User: A loop leucine sits among the helices of this site, on a secreted protein from Aequorivita. How does the starting minibinder meet it?

Target: MKTIKTISFAFIIAFFSTSLAAQEFQVPQNVTLQNESDFKNYESDVVNAVTWLENTPVNQQSAKRKEVNTFLLQWMTGTPTISIDLGEFQTGLTADNPDLLVMYLAGWSKFAIENPAEKDNKLMCNLAAVKSVLNLYSNNLGKGISKNKKIEKLLKMDESKLQAYVQKEIK

Starting binder: ERKFEGYIERGDDGKKFRFTIKVDDIEFYFEFVYPKKDDDDDDDEERLEKIAEKYMEQIKKLLS

A model of the two together, with the target as the first chain:
């Protein structure tokens, strides 16, 4: 009689936790984004949509991912309260992988919503977006996301090196 | 089959660009900041157009 029962309980909890968030998000229907309060009203849906993107393989549920991307792109491009920078630095990370472009915008937006005092802190916002891209890349490389040499370089950096690199790139 | 229309605009200050994509009856528009070094270079304008075209292409793939 071995310790099999303890191992089974731990597996059930961990497995249950990782799949729950990906299944629960439903894209809002009949979205209207005409004024600042409309955008505010959807902020929790935006955070949940971003969380769904983070936890869902890019090569699965393609129809739902398209709906999530459409909702997020409507919100993120129209919002009056968040200004997201896109340029050569961001292009270098996302150019061959459209899901990484969405993830950059989504990671920035989620950070800004969850940390409103930091929404104008360009370094912290870019750093959050970069981390979101690195995580999605690592989880999906060769499974819907193509190899990117810049991302591979960033993945070798610890937190302090990554922050210094991002600071230099956004100047 | 979805209908895509798109165009690129340069802001009057030369530091921001907007591109607009229309998919069916929904418009998406992006503003981005040009990461400026030298603002008198013809290469800068060509580079900016290529960056904007790449973003438009990526958004088209995401929405199609």
């Amino acid at each position: 009689m071995k310790t099999i029962k303890t191992i089974s309980f731990a597996f059930i909890i961990a497995f249950f936790s990782t799949s729950l968030a990906a299944q629960e998000f439903q894209v809002p229907q009949n979205v209207t984004l005409q004024n600042e309060s409309d955008f505010k009203n959807y902020e929790s849906d935006v955070v949940n949509a971003v969380t769904w993107l983070e936890n869902t393989p890019v090569n699965q549920q393609s129809a739902k991912r398209k709906e999530v991307n459409t909702f997020l792109l409507q919100w993120m491009t129209g919002t009056p309260t968040i200004s997201i920078d896109l340029g050569e630095f961001q292009t270098g990370l996302t150019a061959d992988n459209p899901d990484l472009l969405v993830m950059y915008l989504a990671g920035w937006s989620k950070f800004a919503i969850e940390n409103p005092a930091e929404k104008d802190n360009k370094l912290m916002c870019n750093l959050a977006a970069v981390k979101s891209v690195l995580n999605l890349y690592s989880n999906n490389l060769g499974k819907g996301i193509s190899k990117n040499k810049k991302i591979e370089k960033l993945l070798k950096m610890d937190e302090s090196k990554l922050q210094a690199y991002v600071q230099k790139e956004i100047k | 089959e979805r209908k895509f229309e798109g165009y690129i605009e340069r802001g009057d200050d030369g530091k921001k660009f907007r591109f607009t994509i229309k998919v069916d009856d929904i418009e998406f528009y992006f503003e981005f900041v040009y990461p400026k070094k030298d603002d008198d270079d013809d290469d800068d304008e060509e580079r900016l157009e290529k960056i904007a075209e790449k973003y438009m292409e990526q958004i088209k793939k995401l929405l199609s």

Expert: That is target Leu86, which lies against binder Phe32 and Tyr55. The binder's third strand also covers target Leu73, Gln74 and Thr77, while its helix runs past target Glu88, Thr91, Pro98 and Leu101. All structures and binding changes here are computed, with no measurement to confirm them.

User: Do the mutations V33T and R47Q compromise predicted recognition of the target?

Expert: No, it is about the same. Binder Thr33 hydrogen-bonds to target Asp85 and pairs backbones with Leu86, while binder Gln47 replaces a salt bridge to target Glu88 with a hydrogen bond. The start remains the incumbent, the best design so far.

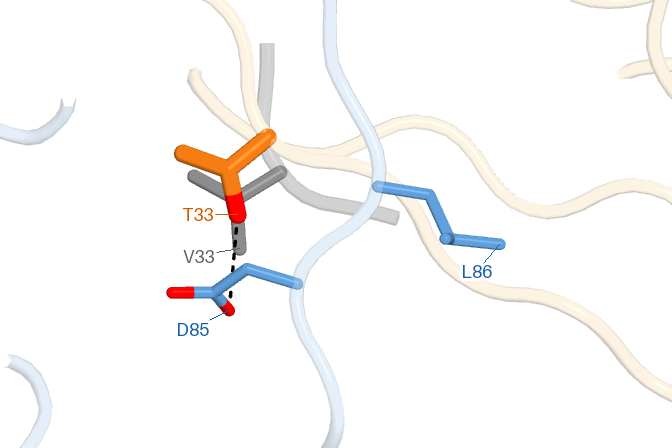
V33T near target Asp85 and Leu86, with the old side chain gray, the new one orange and target residues blue. Here and below, any dashes link polar atoms that lie close in one sampled model; the text counts only contacts that most of the models share.

User: Claim: the F32V, Y34F candidate is a better predicted binder than the incumbent. Agree or disagree?

Expert: Agree, and both mutations carry forward. The smaller binder Val32 still touches target Leu86. Binder Phe34 rests against target Gly87 and Glu88, where the tyrosine has no lasting contact. Shedding the hydroxyl may help the ring settle, though either mutation could be responsible.

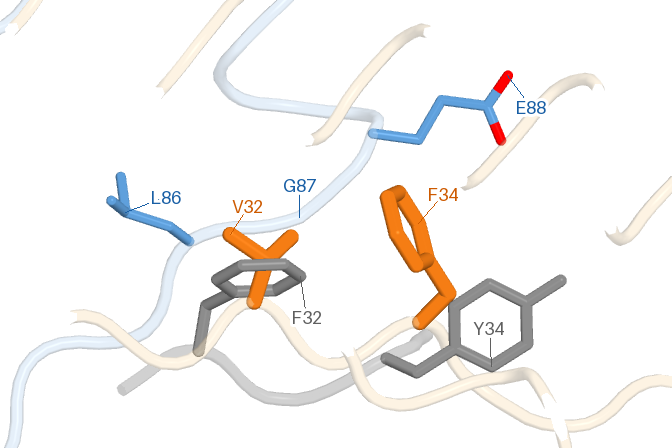
F32V and Y34F near target Leu86, Gly87 and Glu88.

User: True or false: relative to the incumbent, F30Y with I59V is expected to favor binding.

Expert: False; it is expected to disfavor binding. Binder Tyr30 keeps target Thr77 but trades Leu73 for Leu86, and the shorter binder Val59 only grazes target Leu73 and Leu101. Thinner hydrophobic cover may be the cost.

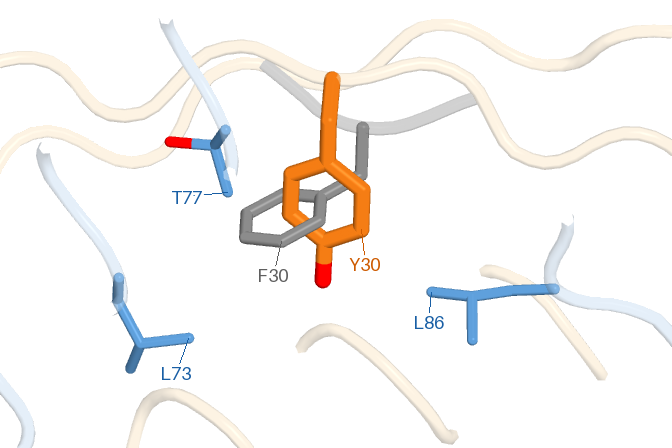
F30Y near target Leu73, Thr77 and Leu86.

User: Does V32F with R47H compromise modelled recognition?

Expert: Yes, it does. Binder Phe32 still meets target Leu86, but binder Val33 loses its backbone hydrogen bond there. Binder His47 hydrogen-bonds to target Glu88 in place of the salt bridge. Either loss could matter.

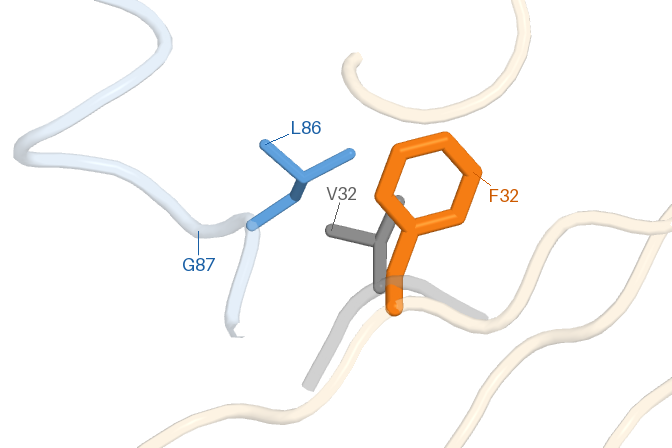
V32F near target Leu86 and Gly87.

User: Claim: F28W with F30V improves on the incumbent. Agree or disagree?

Expert: Disagree; predicted binding is far worse. The bulkier binder Trp28 adds target Thr70, but binder Val30 loses target Leu73, and binder Ile26 leaves target Gln74. The two phenylalanines seem to fit this helix face better.

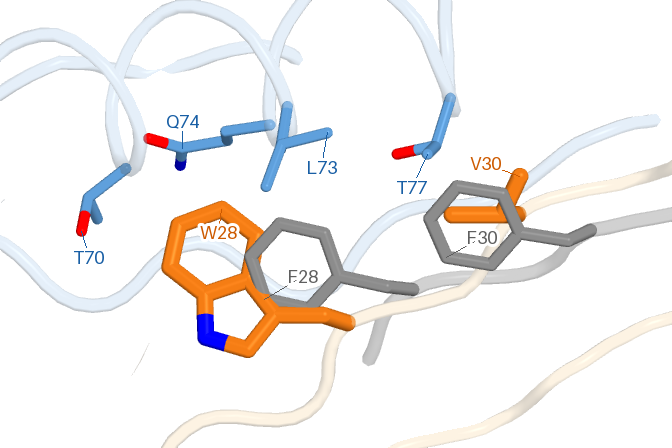
F28W and F30V near target Thr70, Leu73, Gln74 and Thr77.

User: True or false: Q58E with L63M would favor binding in the predictions.

Expert: False; predicted binding weakens. Binder Gln58 hydrogen-bonds to the backbone of target Thr94 and Ala95. Glutamate, which has no amide to donate such bonds, keeps only the contact with target Pro98. Binder Met63 touches the same residues as the leucine, so position 58 is the likelier cause.

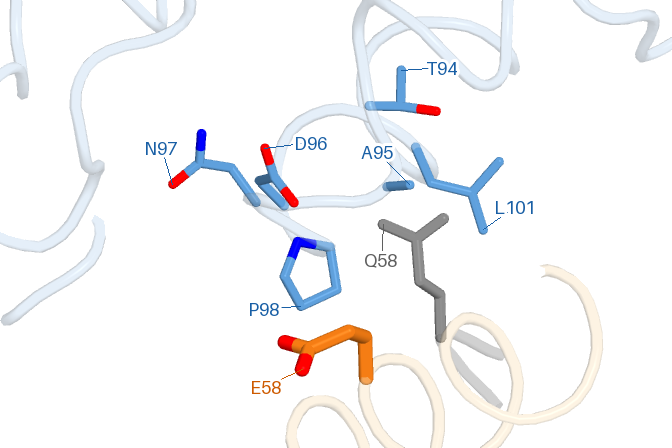
Q58E near target Thr94, Ala95, Pro98 and Leu101.

User: Do Q58N and S64T compromise recognition?

Expert: No, predicted recognition improves greatly, and this candidate becomes the incumbent. Binder Asn58 keeps an amide bonded to the backbone of target Ala95, and binder Thr64 keeps a backbone bond to target Lys66. Binder Phe30, Lys54 and Leu62 gain contacts with target Leu86, Ala95 and Asn69, respectively, while a few others lapse. The helix may sit better, but neither mutation earns the credit alone.

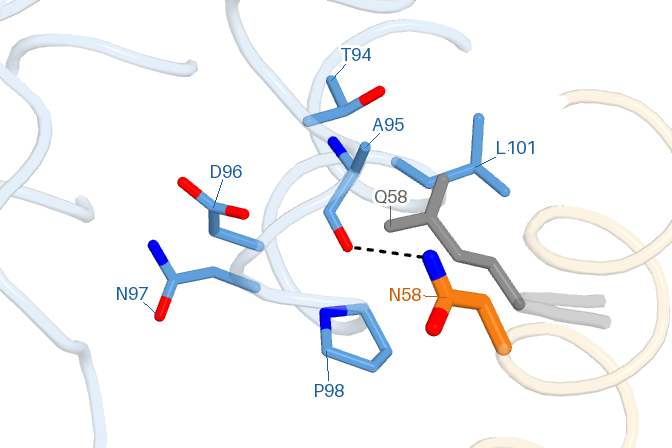
Q58N near target Thr94, Ala95, Pro98 and Leu101.

User: Claim: the Y29T, L48F candidate beats the incumbent. Agree or disagree?

Expert: Disagree; it is predicted to bind worse. Before and after, binder positions 29 and 48 merely brush target Thr77 and Glu88, respectively. The contacts do not explain the decline.

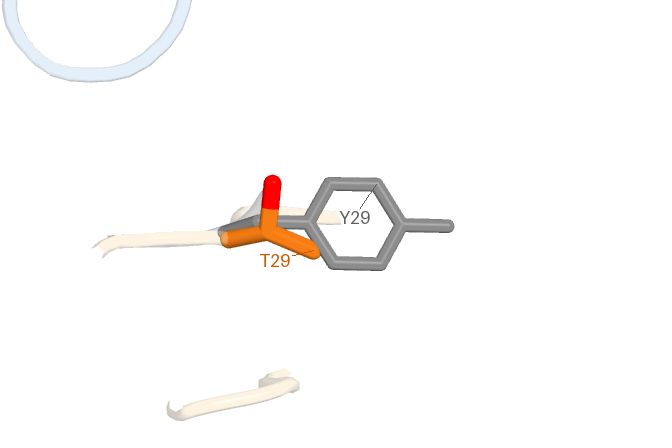
Y29T, with no target residue close enough to draw.

User: True or false: F28Y with Y55F would favor modelled binding.

Expert: False; it is strongly disfavored. Binder Tyr28 loses target Thr77. Binder Phe55 touches target Leu86 and Leu101 but lacks the hydroxyl that bonds to Thr91. Adding a polar group to one ring and removing it from another could both contribute.

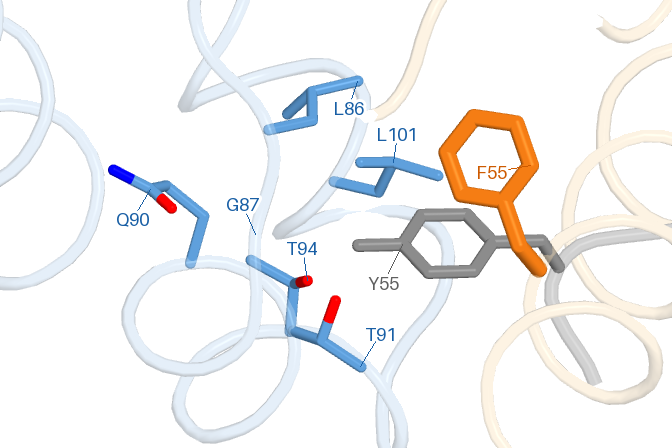
Y55F near target Leu86, Thr91 and Leu101.

User: Does E27D with V32F compromise recognition?

Expert: No, predicted recognition is essentially unaffected, and the incumbent stays. Binder Asp27 hardly reaches target Thr77. Binder Phe32 spreads from target Leu86 onto Gly87 and Glu88, while binder Phe34 loses target Gly87, so gains and losses may cancel.

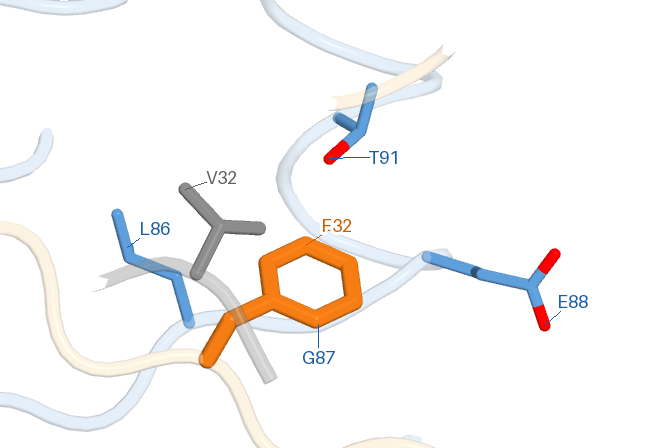
V32F near target Leu86, Gly87, Glu88 and Thr91.

User: Claim: R2Y with K54F makes a better predicted binder. Agree or disagree?

Expert: Disagree; it comes out far worse. Binder Arg2 hydrogen-bonds to target Thr70, whereas tyrosine finds no stable partner. Binder Phe54 extends from target Ala95 to Thr91 and Thr94, but binder Tyr55 loses its bond to target Thr91. The added packing apparently cannot repay the losses.

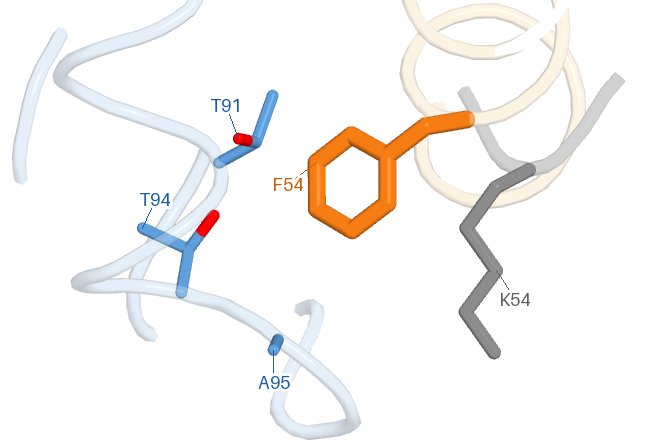
K54F near target Thr91, Thr94 and Ala95.

User: True or false: I26Y with F28R is expected to favor binding.

Expert: False; expected binding falls sharply. Binder Tyr26 keeps target Gln74, but binder Arg28 abandons target Leu73, Gln74 and Thr77 for a hydrogen bond to the backbone of target Leu33. A flexible, charged side chain probably suits that patch less than a nonpolar ring.

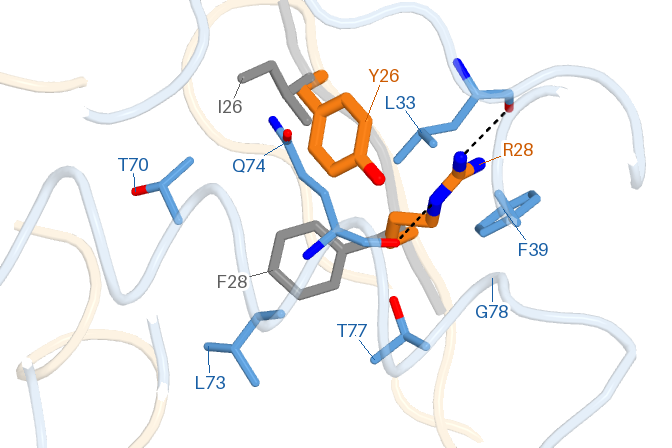
F28R and I26Y near target Leu33, Leu73, Gln74 and Thr77.

User: Do I59L and L63Y compromise computed recognition?

Expert: Yes, it suffers. Binder Leu59 settles against target Leu101, but binder Tyr63 leaves target Asn69 and Leu73, touching Lys66 and hydrogen-bonding to Thr70 instead. Uncovering target Leu73 may outweigh the new bond.

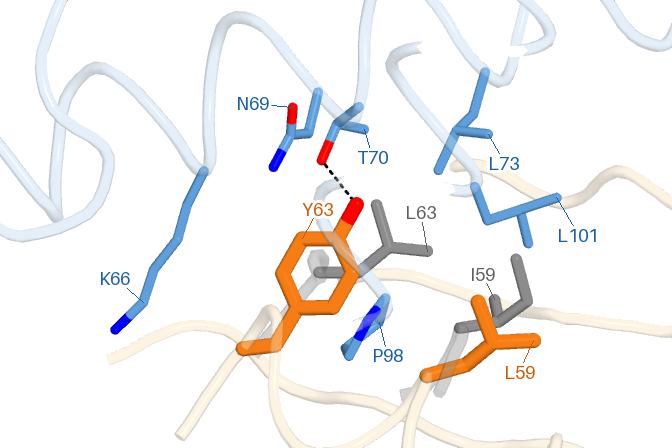
L63Y and I59L near target Lys66, Asn69, Thr70, Leu73 and Leu101.

User: Claim: Y29I with Y55F outdoes the incumbent. Agree or disagree?

Expert: Disagree; modelled binding is worse. Binder Ile29 stays at the fringe of target Thr77, and binder Phe55 again gives up target Thr91 for Leu86. The missing hydrogen bond may contribute, but this pair does not isolate it.

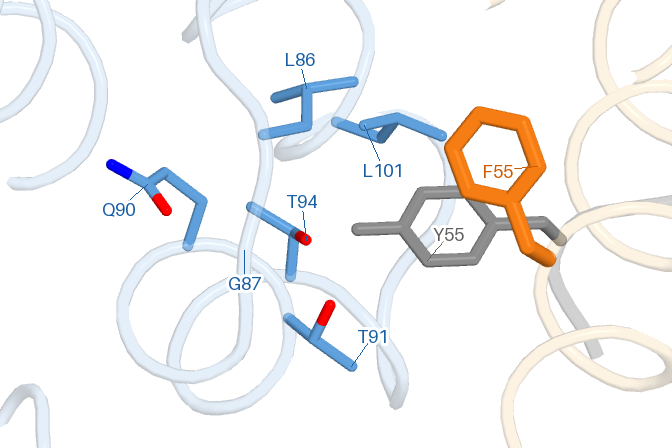
Y55F beside target Leu86, Thr91 and Leu101.

User: True or false: R2A with V32F would favor predicted binding.

Expert: False; it is heavily disfavored. Binder Ala2 loses target Thr70, while binder Phe32 keeps target Leu86. Since V32F is tolerated alongside E27D, suspicion falls on removing the arginine. That tolerated candidate also loses the Thr70 hydrogen bond, however, so the bond alone is an incomplete explanation.

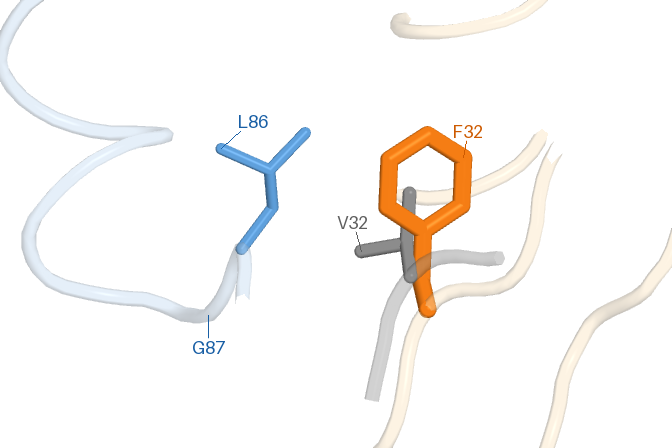
V32F beside target Leu86 and Gly87.

User: Does R47H with Y55F compromise recognition?

Expert: No, predicted recognition is about equal, and the incumbent stays. Binder His47 loses the salt bridge to target Glu88, and binder Phe55 loses the bond to target Thr91. The contacts leave this tolerance unexplained, but neither interaction appears indispensable.

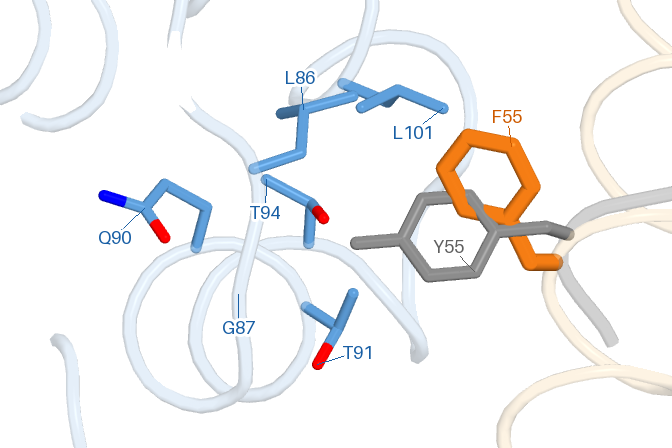
Y55F with target Leu86, Thr91 and Leu101.

User: Which design is best overall?

Expert: The one carrying F32V, Y34F, Q58N and S64T. It is predicted to bind far better than the start, with a confidently modelled interface.

Final binder: ERKFEGYIERGDDGKKFRFTIKVDDIEFYFEVVFPKKDDDDDDDEERLEKIAEKYMENIKKLLT

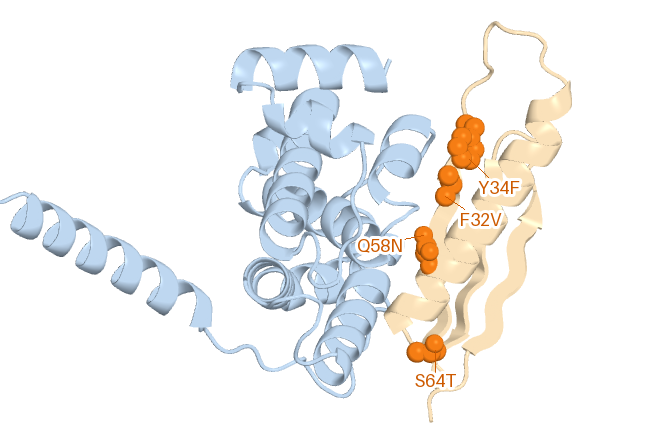
The final complex, with the target pale blue, the binder pale orange and side chains that differ from the start as orange spheres.

User: What does this target want from a binder?

Expert: Paired mutations make single assignments tentative. Along the binder's strand and adjoining loop, the predictions favor nonpolar side chains: Phe28 and Phe30 over target Leu73 and Thr77, and compact Val32 with Phe34 along target Leu86 to Glu88.

On the binder's helix, they favor a short amide, Asn58, at the backbone of target Ala95, together with Thr64 just beyond the helix. Binder Leu62 covers target Pro98 and Val102, and binder Leu63 covers target Leu73. Binder Arg2 near target Thr70 looks worth keeping, and binder Tyr55 is the safer choice at target Thr91, while the salt bridge from binder Arg47 seems negotiable.

The predictions favor avoiding charge at binder positions 28 and 58, replacements for Phe28 or Phe30, and bulky rings at 54 or 63.